# A minibinder at the edge of a target strand

The starting design was a 65-residue minibinder that lay against a DUF3168 domain-containing protein from Mobiluncus, pairing one of its strands with a strand of the target. All structures and effects described here are a model's predictions, plausible but untested by experiment.

Target sequence: MFTLEPARETARNLNTIFTRTQTRAIATLDPTEVTPGVHANRVIALVTAPDYTFTGTSVFEAEWEIWLIAPGAQDIETAWETLETTLEVFRQTYQVTQVKSATYQPANGASFPALICSFETVHTTNQ

Starting binder sequence: SMNLEIRIIGSQSKKKLRKIKILLMEIAEELEKKGIDFYISVFPSPKVSDEALKKLKKILKILKQ

Structure prediction before any mutation:
């Protein structure tokens, strides 16, 4: 199942990097962890399933959108500073092709400021 | 059969990305011949542009021995 393993690898890699750099962030594939994580004053790096592109060969590309979601809605300037710090760590690791500002809206609850970070990976598998 | 999972970090340019795709196709072909299950991923890095190509070429050389 190649739709989930690259996402798990990405989350593990980000968590290693966040720990190594002492960045106040946690990467997860589980959107239910976003609200508790931001309430614990952490940026949540939400890793979603990528968009796949197949070119007629055994090689395929994945286009990622990783959401960096800020803690604390009361102080927008602090939230943006935290996002910028986390983004700089992210950009040192991945060749980011685009960053979009956004608002993350869980199904029921408060919305949070966010950055959507895009990059591409290349894969081949017979699984 | 064998289950092989490889993660390679590197590549900054479209030209190098095309070379990486070609090498991945060749490596996949050799692994298929050997009946090895695999998942190979190449992650882009802003600072390591040539390491992926060197690693993939070395792997391919070993597989063809």

The binder's second strand made backbone hydrogen bonds from F38, I40 and V42 to target N126, T124 and V122. Its first helix rested on target V59, E61, V122 and T124, while its first strand lay near the target helix bearing E5, E9 and N13. Below, residues belong to the binder unless marked as the target's. Each design was made from, and compared with, the current lead, meaning the best design up to that point.

## The paired strand and the helix beside it

The first design combined L24K and I40V, and ranked far worse than the start. L24 had rested against target V122 and T124, with I40 also touching T124, and the model could not place the variant reliably. A charge in this snug patch and a shorter neighbour could each have been responsible.

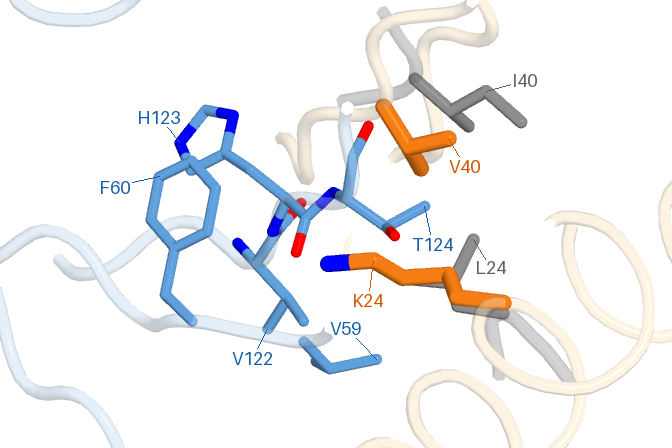
L24K and I40V overlaid on the earlier pose, with old side chains in gray, new ones in orange, and target residues including V122 and T124 in blue. Here and below, any dashes link polar atoms that lie close in one sampled model; the text counts only contacts that most of the models share.

D37Q with F38V was predicted to bind far more weakly. D37 had only grazed the target, whereas F38 had lain along target T124, T125 and N126. No convincing complex remained, probably because valine covers much less surface than a phenyl ring, though the edits were not separated.

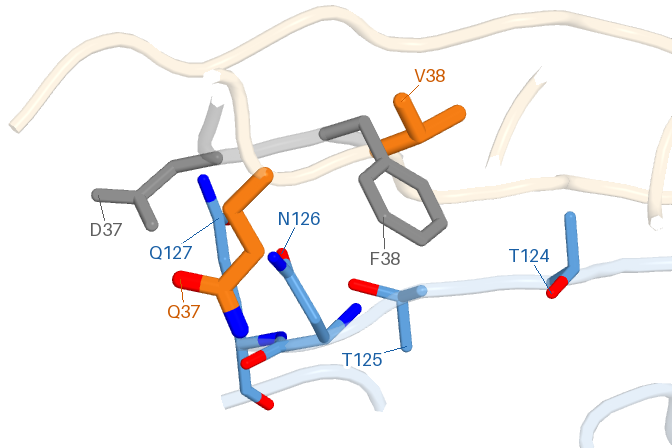
F38V and D37Q overlaid on the earlier pose beside target T124 to Q127.

## The first strand and the target helix

M2S and R7N together were predicted to improve binding, and this design became the current lead. Position 2 had no lasting target contact in either form. R7 had hydrogen-bonded to target N13, while the shorter N7 settled against target E9. Elsewhere, Y39, F43 and P46 gained contacts with target T3, E9 and T93, respectively. A compact residue may have let this face seat better, but the credit belongs to the pair.

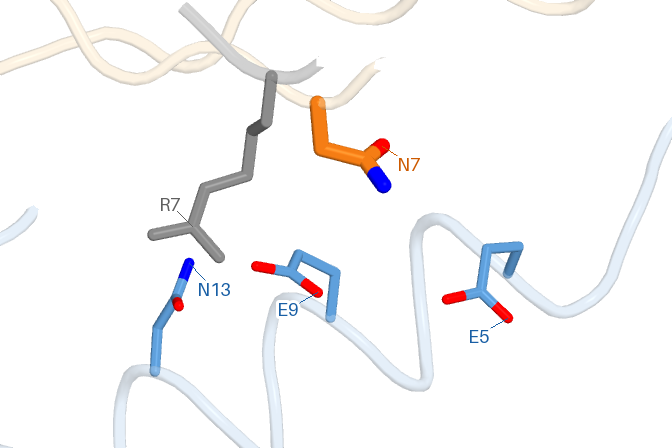
R7N near target E5, E9 and N13.

Adding I9Y and D37R gave a design that ranked better, and both edits were carried forward. I9 had scarcely reached target N13, whereas Y9 hydrogen-bonded to target E9, as a long side chain tipped with a hydroxyl can. Position 37 still only brushed target N126 and Q127. P44 gained contact with target Q95, while N3, K21 and F43 lost contacts with target Q127, V122 and E9, respectively. The tyrosine's bond is a plausible reason for the gain, although R37 may have contributed.

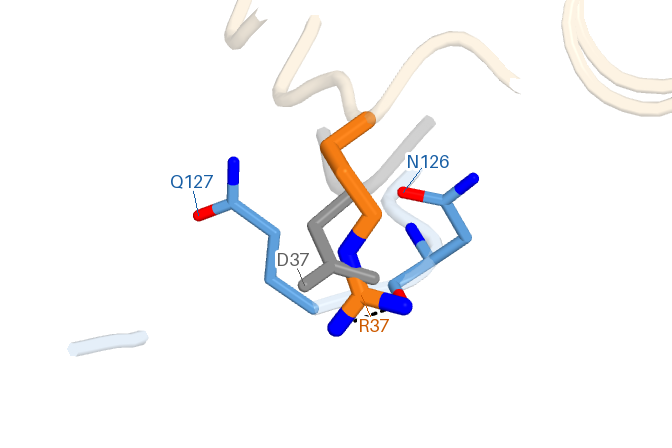
D37R beside target N126 and Q127.

## Side chains along the strand pairing

With F38I and P44I, predicted binding was greatly reduced. These edits altered both ends of the second strand, removing the ring beside target T124 to N126 and the proline nestled against target Q95, F119 and E120. The binder no longer had a dependable placement, perhaps through lost packing, lost proline rigidity or both.

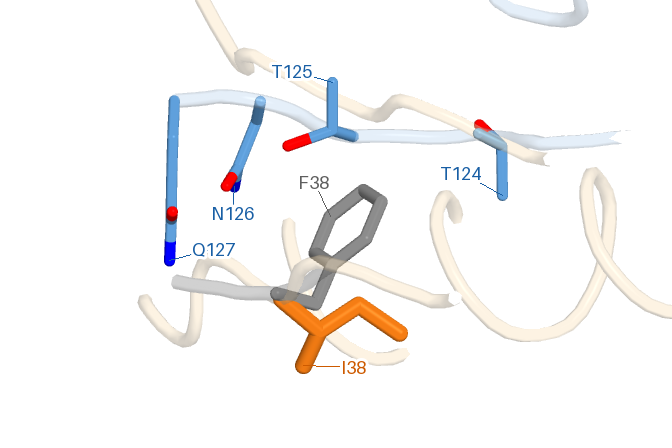
F38I overlaid on the earlier pose along target T124 to Q127.

F38D alone was predicted to impair binding severely. F38 had supplied both packing and backbone hydrogen bonds at target T125 and N126, and without it the model found no clear binding mode. Aspartate has the same backbone groups, so the ring probably helped hold them in position, a job poorly suited to a small, charged side chain.

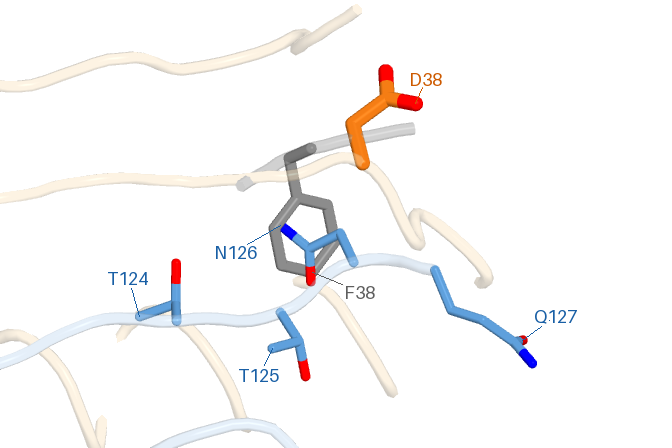
F38D next to target T124, T125, N126 and Q127.

The pair F38L and I40V ranked far worse. The original residues had both pressed on target T124, and the variant's position was uncertain. Both replacements were hydrophobic but smaller, which suggests that this patch required a particular size and shape as well as nonpolar character.

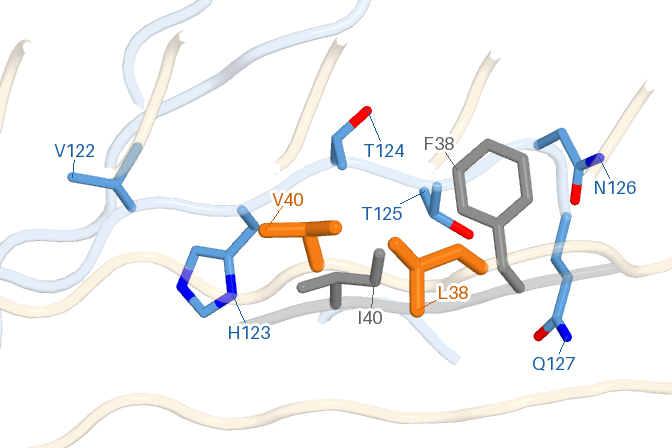
F38L and I40V overlaid on the earlier pose along target V122 to Q127.

F38M with Y39T was far less likely to bind, by the model. Y39, pointing to the opposite face of the strand from F38, had covered target P6, H123 and T125. Removing both rings presumably thinned the packing on both faces, though no reliable complex was available to show it.

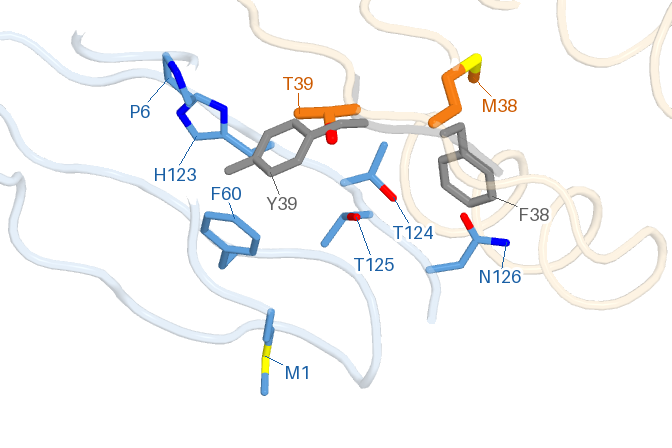
Y39T and F38M among target residues including P6, H123, T125 and N126.

In the first helix, L17V and K21A sharply reduced predicted binding. L17 had touched target V122, and K21 had lain across target V59 and E61, forming a salt bridge with the latter. The variant could not be placed with confidence. Alanine offers neither lysine's reach nor its charge, and valine may also have fallen short of its partner.

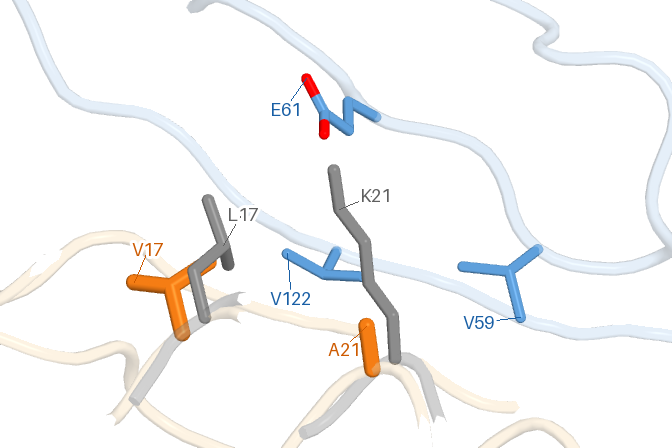
K21A and L17V overlaid on the earlier pose facing target V59, E61 and V122.

S41R ranked far worse than the current lead. The small serine had fitted against target H123 and hydrogen-bonded to it, while the arginine variant had no settled position. Arginine can also donate hydrogen bonds, but it probably needed more room than this site allowed.

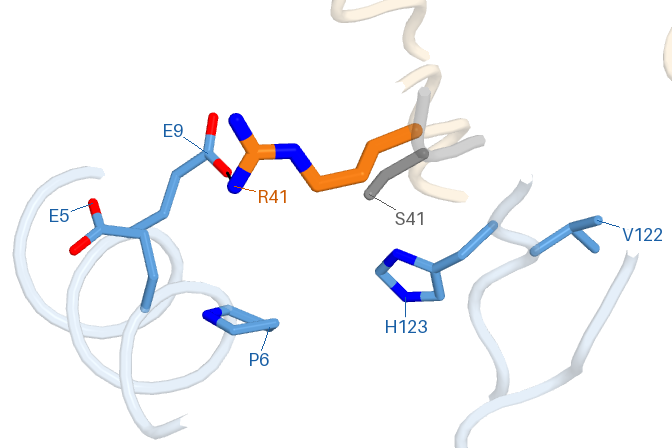
S41R near target H123, P6 and E9.

## The loop after the second strand, and the central contacts

K47D was predicted to bind far more tightly, and this design became the current lead. K47 had leaned on target Q92, yet D47 made no persistent target contact. The gains appeared elsewhere: Y9 now touched and hydrogen-bonded to target N13, and F43 regained target E9. The local contacts do not explain so large an effect. Reversing the charge may have changed how the loop, and hence the binder, sat.

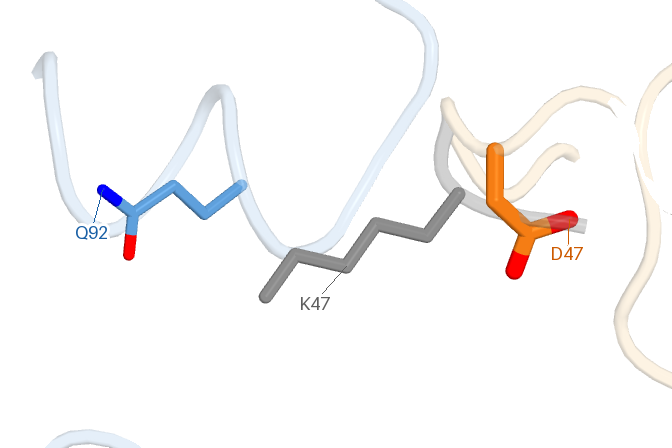
K47D beside target Q92.

K21R with I40M was predicted to impair binding greatly. K21 had formed the salt bridge to target E61 and I40 had sat on target T124, but the variant yielded no trustworthy arrangement. Charge and hydrophobicity were preserved, so shape may have mattered: arginine has a broader tip, and methionine lacks isoleucine's strand-favoring branch.

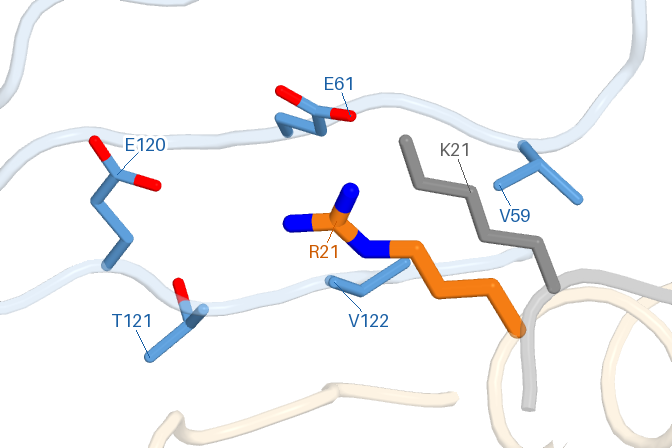
K21R overlaid on the earlier pose near target V59, E61 and V122.

The loop edit S45Y ranked far worse. Serine had only skimmed target T93 and Q95, and tyrosine made fuller contact with T93. However, N7 lost a hydrogen bond to target E9, and Y9 lost its contact with target Y94. The added bulk may have shifted the binder, trading distant interactions for a local one.

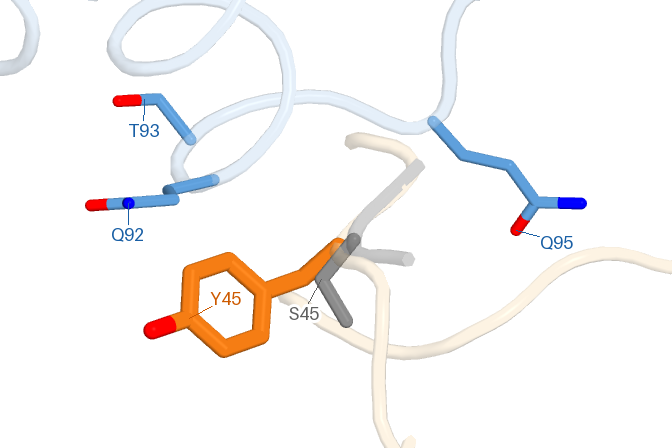
S45Y beside target Q92, T93 and Q95.

I40Q made the design far less likely to bind, by the model. I40 had met target T124 through both backbone and side chain, and the variant found no definite seat. A polar amide probably suited this packed site poorly. Together with the paired edits to valine and methionine, this was consistent with a preference for isoleucine's particular shape.

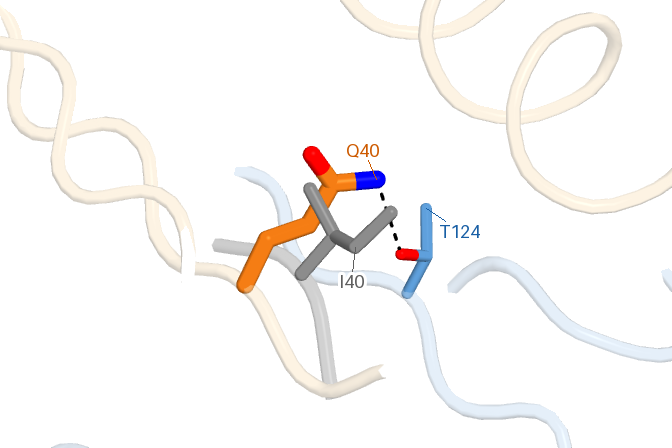
I40Q against target T124.

Predicted binding fell steeply with R37Y and S41W. R37 had been marginal to the interface, whereas S41 had bonded to target H123. The model was unsure where the variant belonged. Crowding by tryptophan seems the likelier cause, although the pair leaves that unproven.

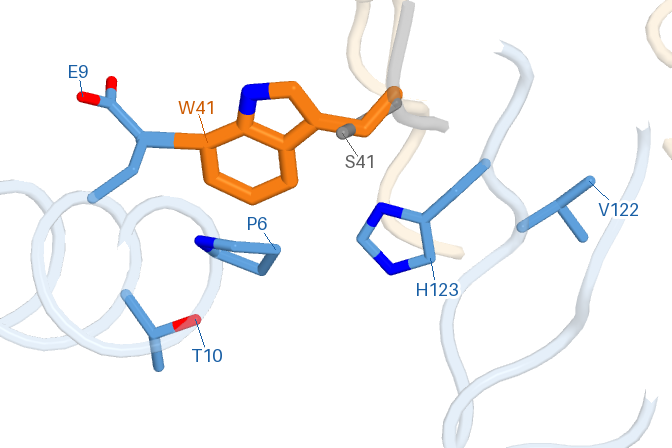
S41W among target residues including P6, E9 and H123.

S41L by itself was predicted to bind far more weakly. Leucine could not replace serine's hydrogen bond to target H123, and no well-defined complex emerged. Arginine, tryptophan and leucine differ in chemistry but are all larger than serine, which points to limited space, a need for the hydroxyl, or both.

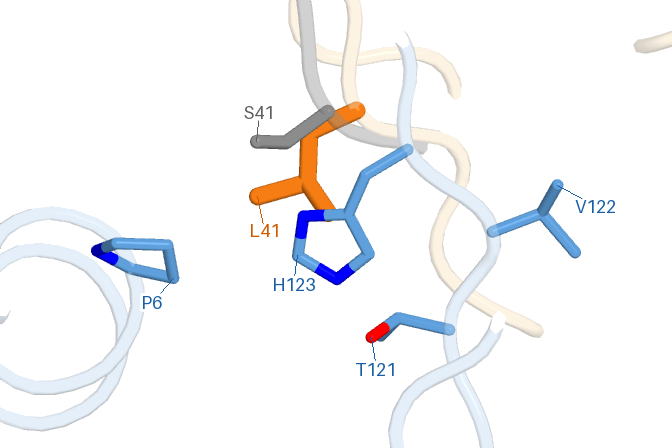
S41L near target P6, T121, V122 and H123.

The design carrying M25Q and F38M ranked far worse. M25 had given target V59 a nonpolar partner, and F38 had covered target T124 to N126; the new contacts could not be established. Glutamine's polarity may have contributed, but every design that replaced F38 had fared badly, whatever accompanied the edit.

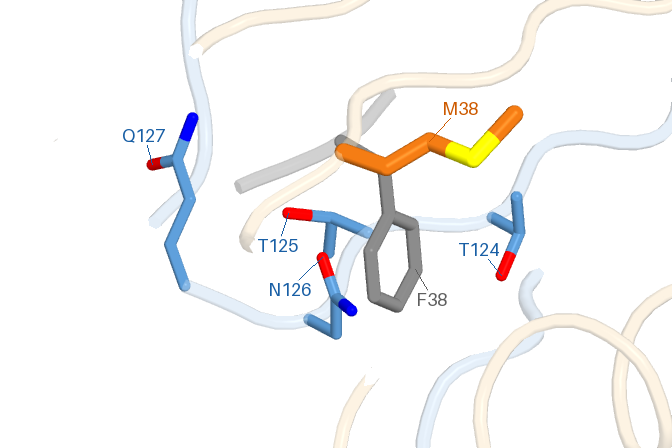
F38M alongside target T124 to Q127.

## Around target Y94 and Q95

Y9S was predicted to impair binding. Tyrosine had hydrogen-bonded to target E9 and N13 and rested against target N13 and Y94, while serine kept no regular contact. N7 also lost its bond to target E9, and Y39 let go of target F2. Since both residues carry a hydroxyl, tyrosine's advantage probably lay in its reach and ring surface.

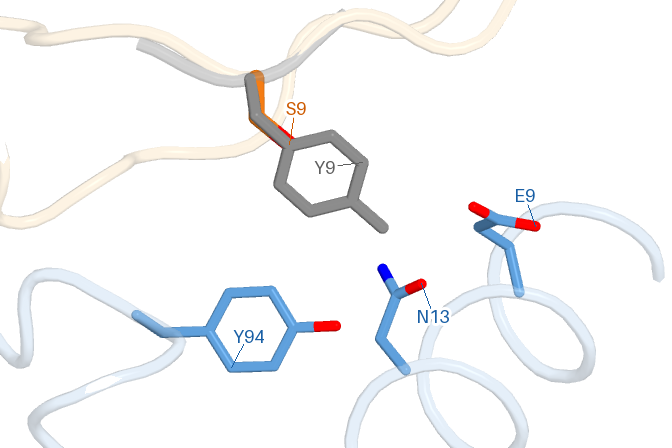
Y9S facing target E9, N13 and Y94.

With Q12T and P44M, the design ranked far worse. Q12 had made a hydrogen bond involving the backbone with target Q95, which T12 hardly reached. M44 lay on target V122 in place of proline's contacts with target Q95, F119 and E120. Y9 and F43 also parted from target Y94 and P6, respectively. Both edits loosened the hold on target Q95, so neither can take the blame alone.

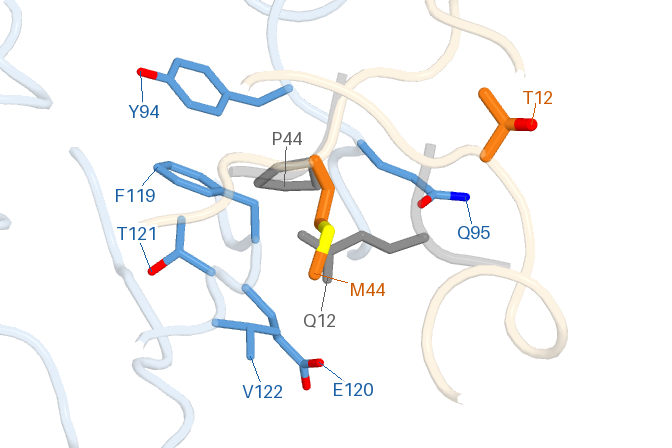
P44M and Q12T near target residues including Q95, F119, E120 and V122.

## The interface as a whole

The best design was the one that added K47D to M2S, R7N, I9Y and D37R. It ranked far better than the start, and its interface was predicted with confidence.

Final binder sequence: SSNLEINIYGSQSKKKLRKIKILLMEIAEELEKKGIRFYISVFPSPDVSDEALKKLKKILKILKQ

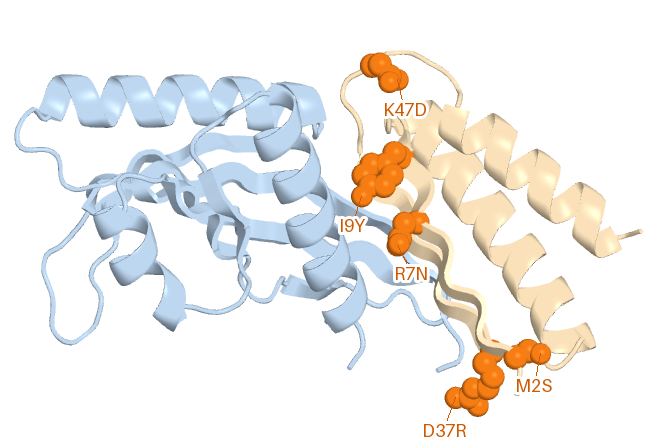
The final complex, with the target in pale blue, the binder in pale orange and side chains that differ from the start as orange spheres.

The predictions favor a binder that pairs a strand with target V122 to N126 and supports it with closely fitted side chains: phenylalanine at 38, isoleucine at 40 and a small serine at 41 beside target H123. Paired edits suggest, less directly, keeping the ring at 39, proline at 44, nonpolar residues at 17, 24 and 25, and lysine at 21 opposite target E61.

Around that core, the model prefers a tyrosine at 9 that reaches target E9, N13 and Y94, aspartate over lysine at 47, and possibly a compact polar residue at 7. It disfavors bulk at 41 or 45, loss of the ring at 38, and charged or strongly polar side chains in the packing around target T124.